User: Which surface does my minibinder cover on this bacterial SCP orthologue domain-containing protein?

Target: MQGRTALAGWVGGDRERSTVATAVRYSLEELGLVAPGRSVEVRVPPYGAVQVIAGQVHRRGTPPNVVEMSADTWLALVVGELGWDEALSSGSVSASGGRSDLTPYLPLMRSPR

Starting binder: SPFDFKEWFYDKLGFLVDYYVKKKGLDEKEVEKGFEEVYEEMKRKYGKMDFSPRELNELEYYIIDIMEDLFDELEKESRKKKGLPPN

The two are predicted to dock like this:
């Protein structure tokens, strides 16, 4: 399954599980590549989660910061249809811990003009 | 350090227990039992294999899909016991 194709499908309105799951997993993997580390866990249940961003971790390497959101919220952030501050203030993102700001890494994929 | 299958499994898949209990409202003991059963099966099948990082991602996604099927069935059983329609 090609992640870019699934993401484009989602932007175009495709909500099939296989499209959503592929888009989420692809974009979480991309976040992991651009923001390597284990200080923040970004969860998009049930499809996946990734540990990202350099920084302090708990004993045994567990992330001190957890960020959780729906697939629709995550993918909207990925493509720039939703801003990080807007997602937090609206309650679309649940964030805990002192360091959970994803702003430097979003959007991951610019929407075409 | 050597690869630790149990550590990897709990790190990658543990968020699902929280999701199915807290967001989907399934019984905690039943979700934990199902999670452990999948862990033991995956450890038996794959725990001694060497995987590339790409292959570990694919295994993770395969396991997530197995757990979704398992917990969808658990949800149907829970709704039936309560007299609710299937989802």
């Amino acid at each position: 399954m090609q992640g870019r194709t699934a993401l484009a499908g989602w932007v175009g309105g495709d909500r099939e599980r296989s499209t959503v799951a592929t888009a989420v997993r692809y974009s979480l993997e991309e976040l992991g590549l651009v923001a390597p580390g284990r200080s923040v866990e970004v969860r998009v249940p049930p499809y996946g989660a990734v540990q990202v961003i350099a920084g302090q971790v708990h004993r045994r390497g567990t992330p001190p910061n957890v960020v959780e959101m729906s697939a629709d919220t995550w993918l909207a952030l990925v493509v720039g249809e939703l801003g990080w501050d807007e997602a937090l203030s609206s309650g679309s993102v649940s964030a805990s811990g002192g360091r959970s700001d994803l702003t430097p890494y979003l959007p991951l994929m610019r929407s075409p003009r | 350090s050597p690869f630790d299958f149990k550590e990897w499994f709990y790190d990658k898949l543990g968020f699902l227990v929280d999701y199915y209990v807290k967001k989907k409202g399934l019984d905690e003991k039943e979700v934990e039992k199902g999670f452990e059963e999948v862990y033991e099966e995956m450890k038996r099948k794959y725990g001694k294999m060497d995987f590339s990082p790409r292959e570990l991602n694919e295994l993770e996604y395969y396991i997530i899909d197995i757990m979704e099927d398992l917990f969808d069935e658990l949800e149907k059983e829970s709704r039936k016991k309560k007299g609710l329609p299937p989802n």

Expert: Binder helix 1 covers the target's Pro45 to Ala49 stretch and reaches its Arg38 and Arg43. Helix 3 meets target Tyr47 and a helical face bearing Arg17, Arg25 and Glu29. All structures and binding effects here are computed, not measured.

User: How does a variant with F15Q, D18N and D65W fare?

Expert: In helix 1, Phe15 lies against target Arg43, Pro45, Gly48 and Ala49, and Asp18 pairs with that arginine. In helix 3, Asp65 bridges target Arg17 and Arg25. The calculation strongly disfavors the variant and yields no reliable pose. Removing an aromatic contact and charge pairs together may be too costly.

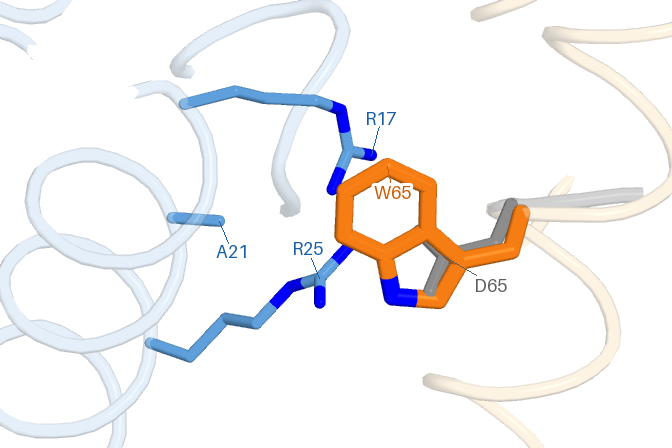
D65W laid onto the starting pose near target Arg17, Ala21 and Arg25, with the old side chain gray, the new orange and target residues blue. Here and below, any dashes link polar atoms that lie close in one sampled model; the text counts only contacts that most of the models share.

User: What about R54N with E68F?

Expert: On helix 3, Arg54 pairs with target Glu29, and binder Glu68 with target Arg17. This is a predicted gain and becomes the running best. Asn54 has no lasting contact, while Phe68 rests on target Arg17, whose hydrocarbon stem may suit a nonpolar neighbor.

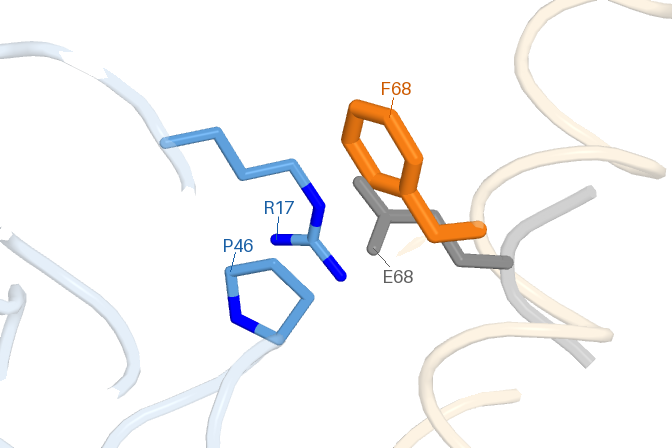
E68F beside target Arg17 and Pro46.

User: And F68I?

Expert: It replaces the ring resting on target Arg17. The calculation favors it, making it the running best. Ile68 touches target Pro46 as well as Arg17, and binder Phe15 and Tyr20 also reach that proline, while Asp18 regains target Arg43. The branched shape may let both helices settle closer.

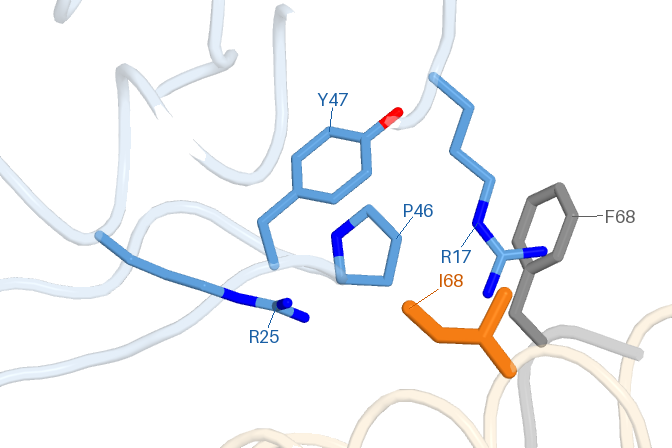
F68I among target Arg17, Arg25, Pro46 and Tyr47.

User: What do D11E, F15W and F51M do?

Expert: Asp11, in helix 1, bonds to target Arg38 and Gln51, Phe15 covers the target's proline patch, and binder loop residue Phe51 has no steady partner. The mutations are predicted to be tolerated but are not kept. Glu11 and Trp15 preserve their positions' contacts, probably through similar chemistry, though binder Asp18 and Tyr20 lose theirs.

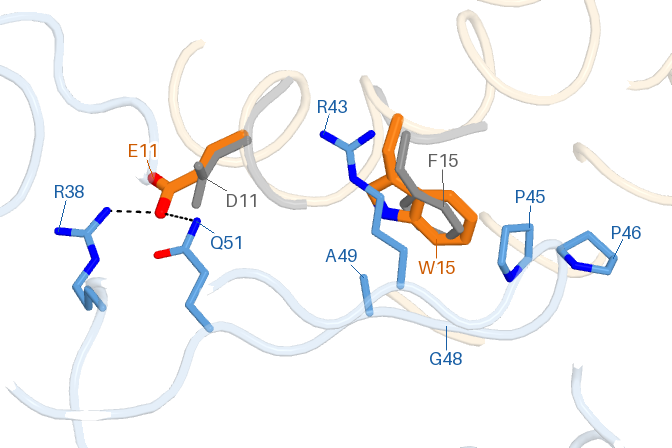
F15W and D11E with target Arg38, Arg43, Pro45, Pro46 and Gln51.

User: How about N57E, Y61D and I68V?

Expert: Along helix 3, Asn57 grazes target Glu29, Tyr61 contacts target Arg25 and Glu29, and Ile68 meets target Arg17 and Pro46. The predicted loss is large. Asp61 pairs with target Arg25, but Glu57 crowds the negative Glu29 and Val68 hardly reaches its partners. Repulsion and looser packing may both contribute.

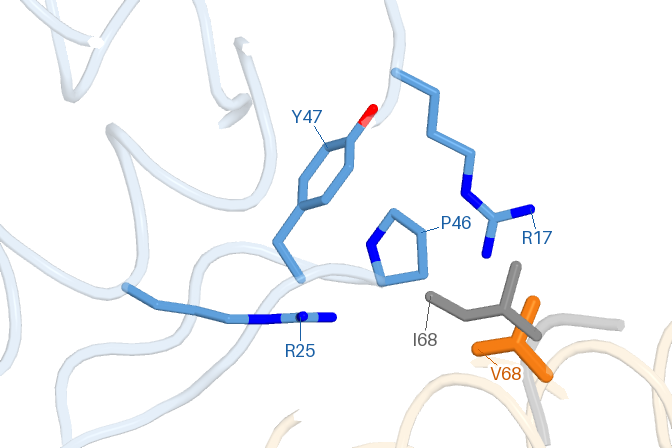
I68V near target Arg17, Arg25, Pro46 and Tyr47.

User: What happens with D65Y?

Expert: Binder Asp65 forms salt bridges with target Arg17 and Arg25. Tyrosine is far inferior by the score. It leans on target Arg17 and Ala21, but such packing apparently cannot replace a negative charge between the arginines.

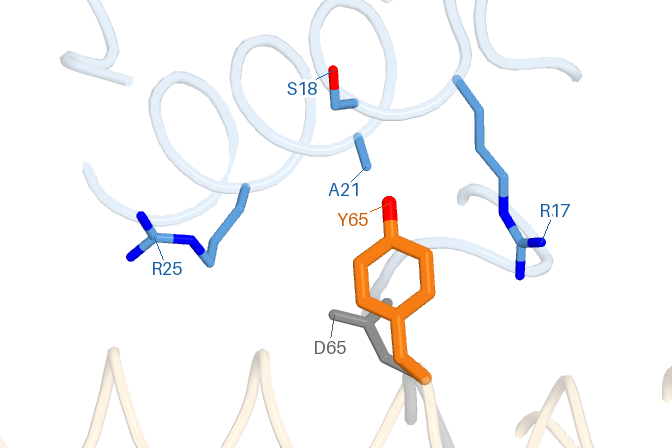
D65Y facing target Arg17, Ser18, Ala21 and Arg25.

User: And P53D with I64E?

Expert: In helix 3, Pro53 has no regular target contact, and Ile64 sits against target Tyr47. The pair is predicted to be very damaging. Asp53 stays unengaged, while Glu64 trades the tyrosine for a salt bridge to target Arg25, seemingly poor compensation for nonpolar packing.

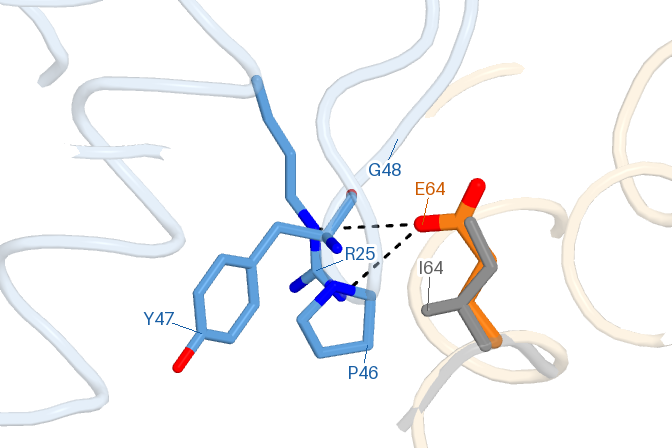
I64E near target Arg25 and Tyr47.

User: How does I64F compare?

Expert: It replaces the same isoleucine on target Tyr47 and is heavily disfavored by the calculation. Phe64 contacts target Arg25 and Tyr47, but binder Asp11 and Tyr61 lose hydrogen bonds. The ring may be too bulky, shifting the interface.

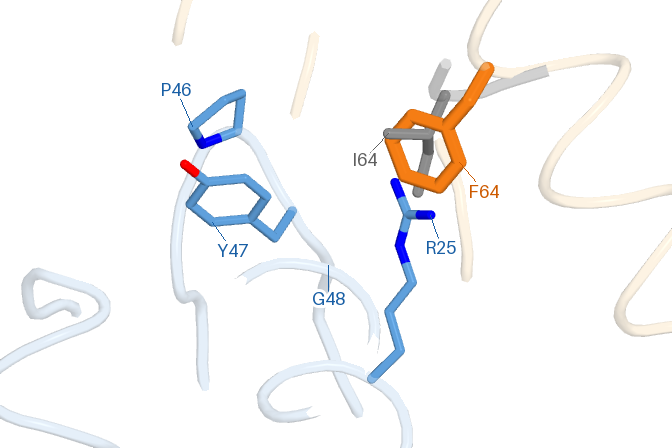
I64F beside target Arg25 and Tyr47.

User: What of D65S and D69Y?

Expert: Both helix 3 aspartates pair with target Arg17, and Asp65 also with target Arg25. A large predicted loss follows. Neither replacement holds a contact, suggesting that these arginines need acidic partners.

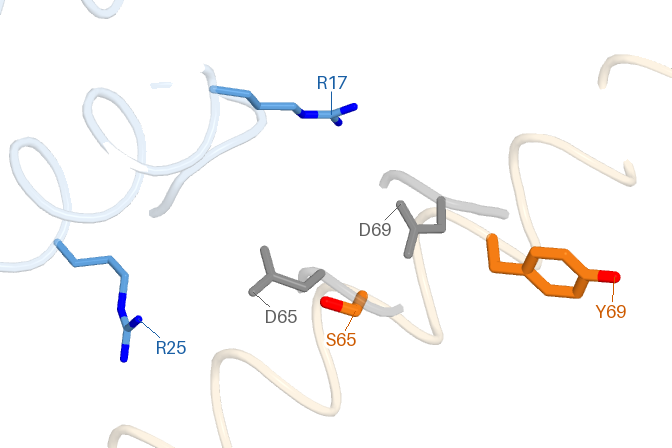
D65S and D69Y with target Arg17 and Arg25.

User: And Y39L?

Expert: Tyr39, in binder helix 2, makes no persistent target contact. The variant is about level by the score, so the running best stands. Leucine is also off the interface, which probably explains this.

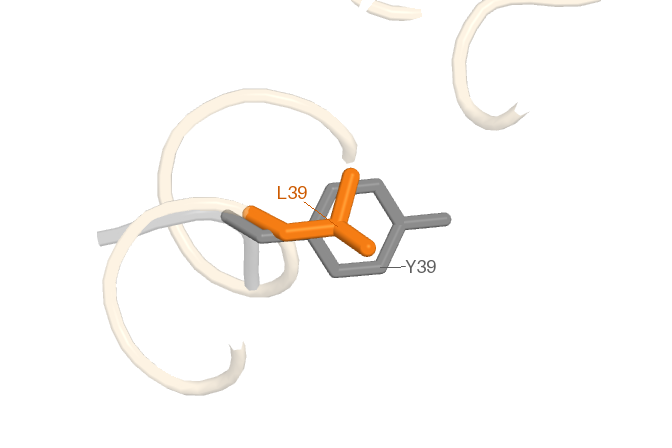
Y39L, with no target residue near enough to draw.

User: What comes of F15L, L16V and D18P?

Expert: Binder Phe15 covers the proline patch, Leu16 touches target Pro46, and Asp18 pairs with target Arg43. The calculation disfavors this variant. Leu15 covers less, Val16 only skims the proline, and Pro18 forms no salt bridge. Smaller side chains and a proline straining helix 1 could each contribute.

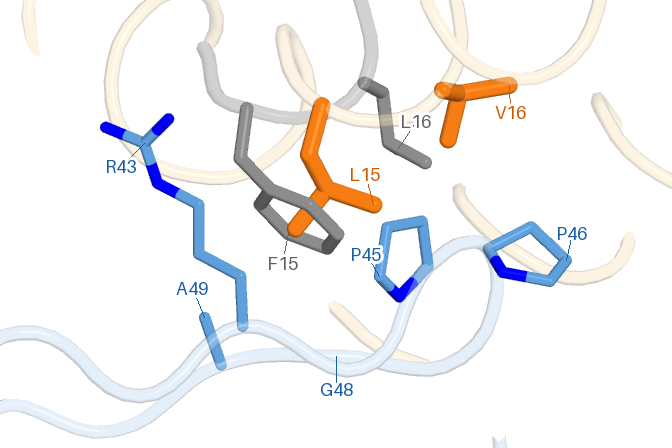
F15L and L16V over target Arg43, Pro45, Pro46, Gly48 and Ala49.

User: What about Y20M?

Expert: Tyr20, on helix 1, lies against target Pro46. Methionine is inferior by the score. It finds no stable contact, and binder Asp65 loses target Arg17. A flat ring plausibly fits proline better than a flexible chain does.

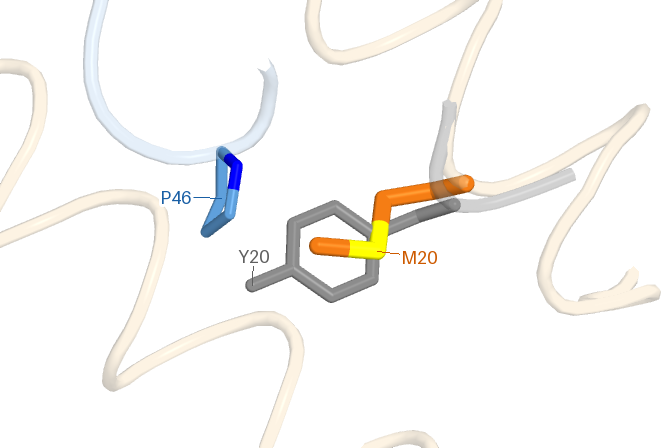
Y20M next to target Pro46.

User: And F15W with Y19L?

Expert: Binder Phe15 and Tyr19 both cover target Pro45 and Pro46. The combination is predicted to be severely damaging, and no dependable pose emerges. Since Trp15 is tolerated in an earlier variant, suspicion falls on losing Tyr19, though that mutation is not isolated.

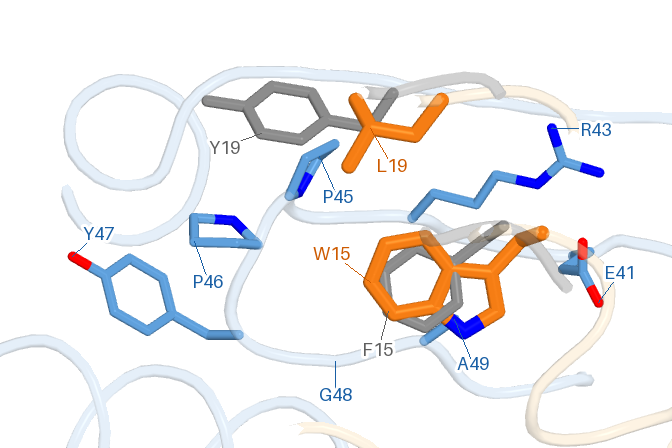
F15W and Y19L near target Arg43, Pro45, Pro46 and Tyr47.

User: How do D11N, L16P and K23N fare?

Expert: In helix 1, Asp11 bonds to target Arg38 and Gln51, Leu16 meets target Pro46, and Lys23 brushes target Glu68. The result is a predicted loss. Asn11 merely grazes target Glu41, Pro16 scarcely reaches its partner, and Asn23 has none. Lost charge pairing or helix distortion may be responsible.

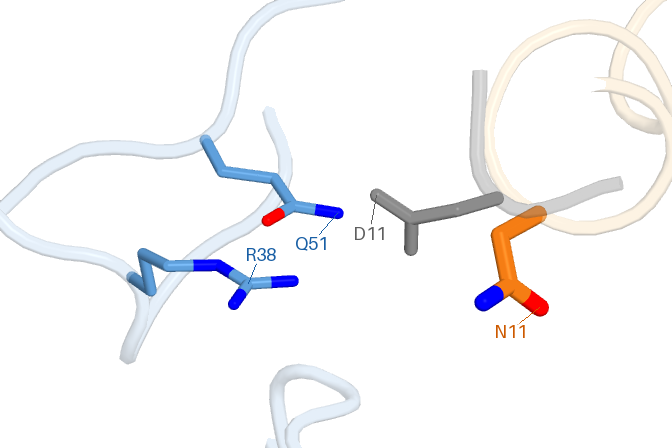
D11N beside target Arg38 and Gln51.

User: What does Y61N do?

Expert: Binder Tyr61 rests on target Arg25 and Glu29, hydrogen bonding to the latter. Asparagine is predicted to be tolerated, without displacing the running best. It retains only the Arg25 contact, so the ring and its hydrogen bond appear dispensable.

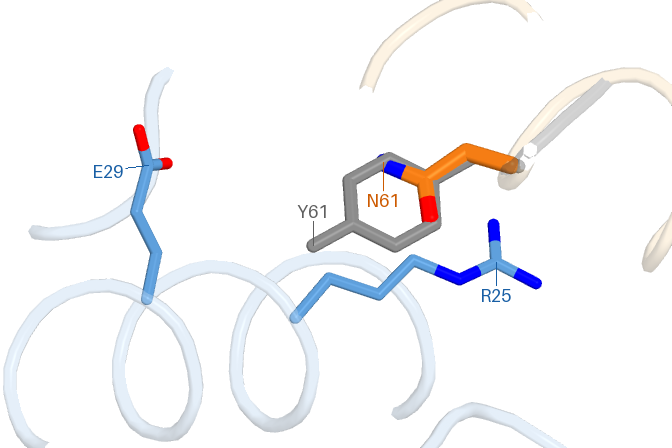
Y61N with target Arg25 and Glu29.

User: And D18L, Y20T and E60Q?

Expert: Binder Asp18 pairs with target Arg43, Tyr20 touches target Pro46, and Glu60 skims target Ala49. This variant is far inferior by the score. Gln60 still skims, but Leu18 and Thr20 disengage and binder Phe15 loses the proline, which points to a loosened helix 1.

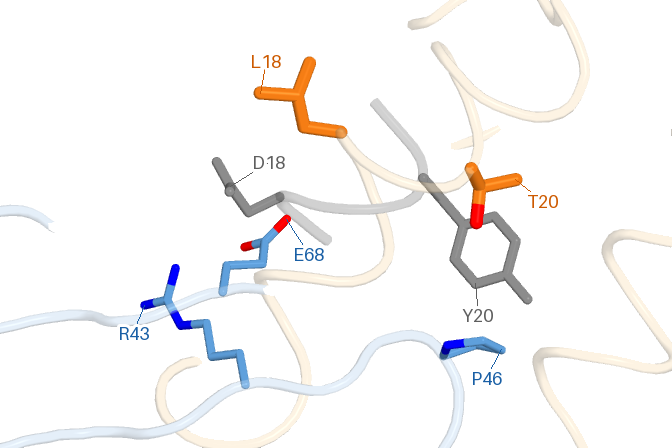
D18L and Y20T near target Arg43, Pro46 and Glu68.

User: How about K23E with D69Q?

Expert: Binder Lys23 lightly contacts target Glu68, and Asp69 pairs with target Arg17. The mutations are predicted to be damaging. Glu23 brings like charges together, and neither Gln69 nor binder Asp65 now bridges to that arginine. Either electrostatic change could explain it.

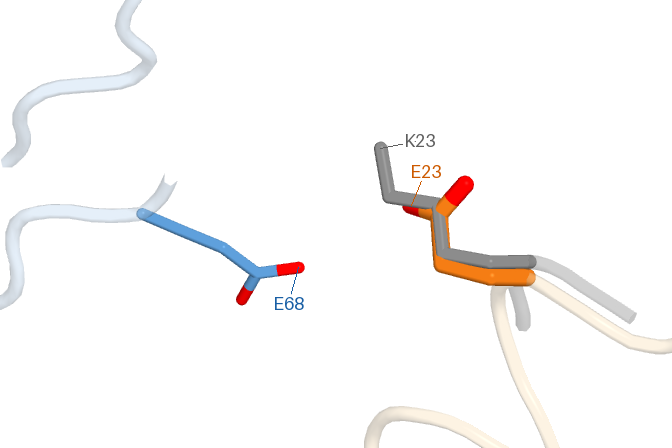
K23E beside target Glu68.

User: What about N54R, N57L and K81R?

Expert: On helix 3, Asn54 and Lys81 lack steady partners, and Asn57 grazes target Glu29. The variant is predicted to be advantageous and becomes the running best. Arg54 pairs with target Glu29 and Leu57 nestles against it, while Arg81 stays free. Matching both the glutamate's charge and its stem may help, though no mutation is isolated.

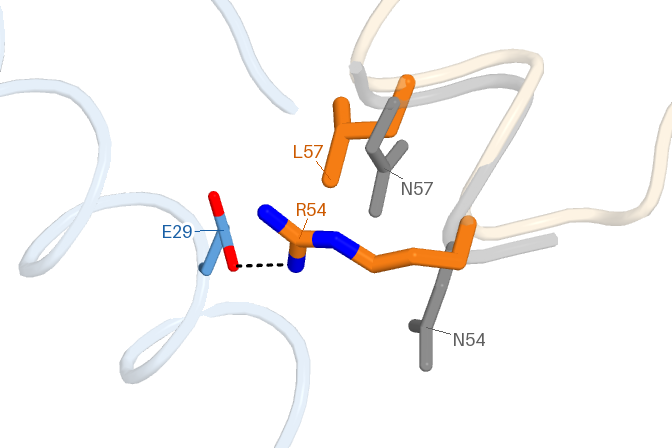
N57L and N54R around target Glu29.

User: And I64E by itself?

Expert: Binder Ile64 still sits against target Tyr47. The calculation strongly disfavors glutamate. It again swaps that contact for a salt bridge to target Arg25, and binder Tyr20 loses target Pro46. Nonpolar fit seems to outweigh charge pairing here.

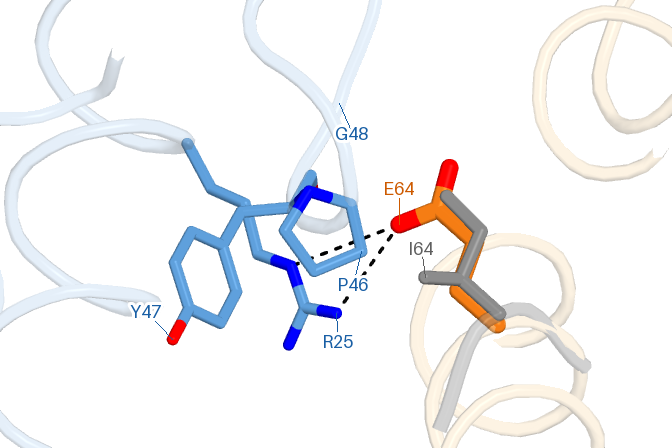
I64E among target Arg25, Pro46, Tyr47 and Gly48.

User: Which design is best overall, and what does this target want?

Expert: The best carries N57L, E68I and K81R, with Arg54 restored. It is far superior to the start by the score, and its interface is confidently predicted.

Best binder: SPFDFKEWFYDKLGFLVDYYVKKKGLDEKEVEKGFEEVYEEMKRKYGKMDFSPRELLELEYYIIDIMIDLFDELEKESRKRKGLPPN

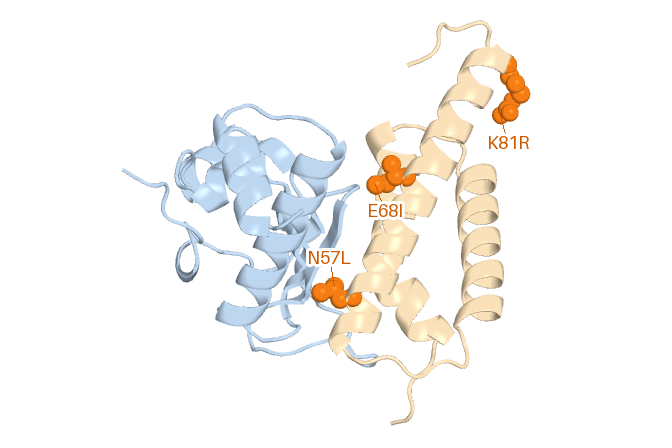
The whole final complex, with the target pale blue, the binder pale orange and side chains that differ from the start as orange spheres.

On helix 1, the predictions favor aromatics at 15, 19 and 20, plus leucine at 16, around target Pro45 and Pro46, flanked by acids at 11 and 18 for target Arg38 and Arg43. Except at 20, this rests on combined mutations.

On helix 3, they favor isoleucine at 64 and 68 against target Tyr47, Pro46 and Arg17, aspartate at 65 between target Arg17 and Arg25, and probably another acid at 69. Binder Arg54 and Leu57 together appear to suit target Glu29, while binder positions 39 and 61 show some latitude.

The predictions argue against a charge or bulky ring at 64 and against removing the acid at 65. Less certainly, they discourage prolines within helix 1 and acids facing target Glu29 or Glu68.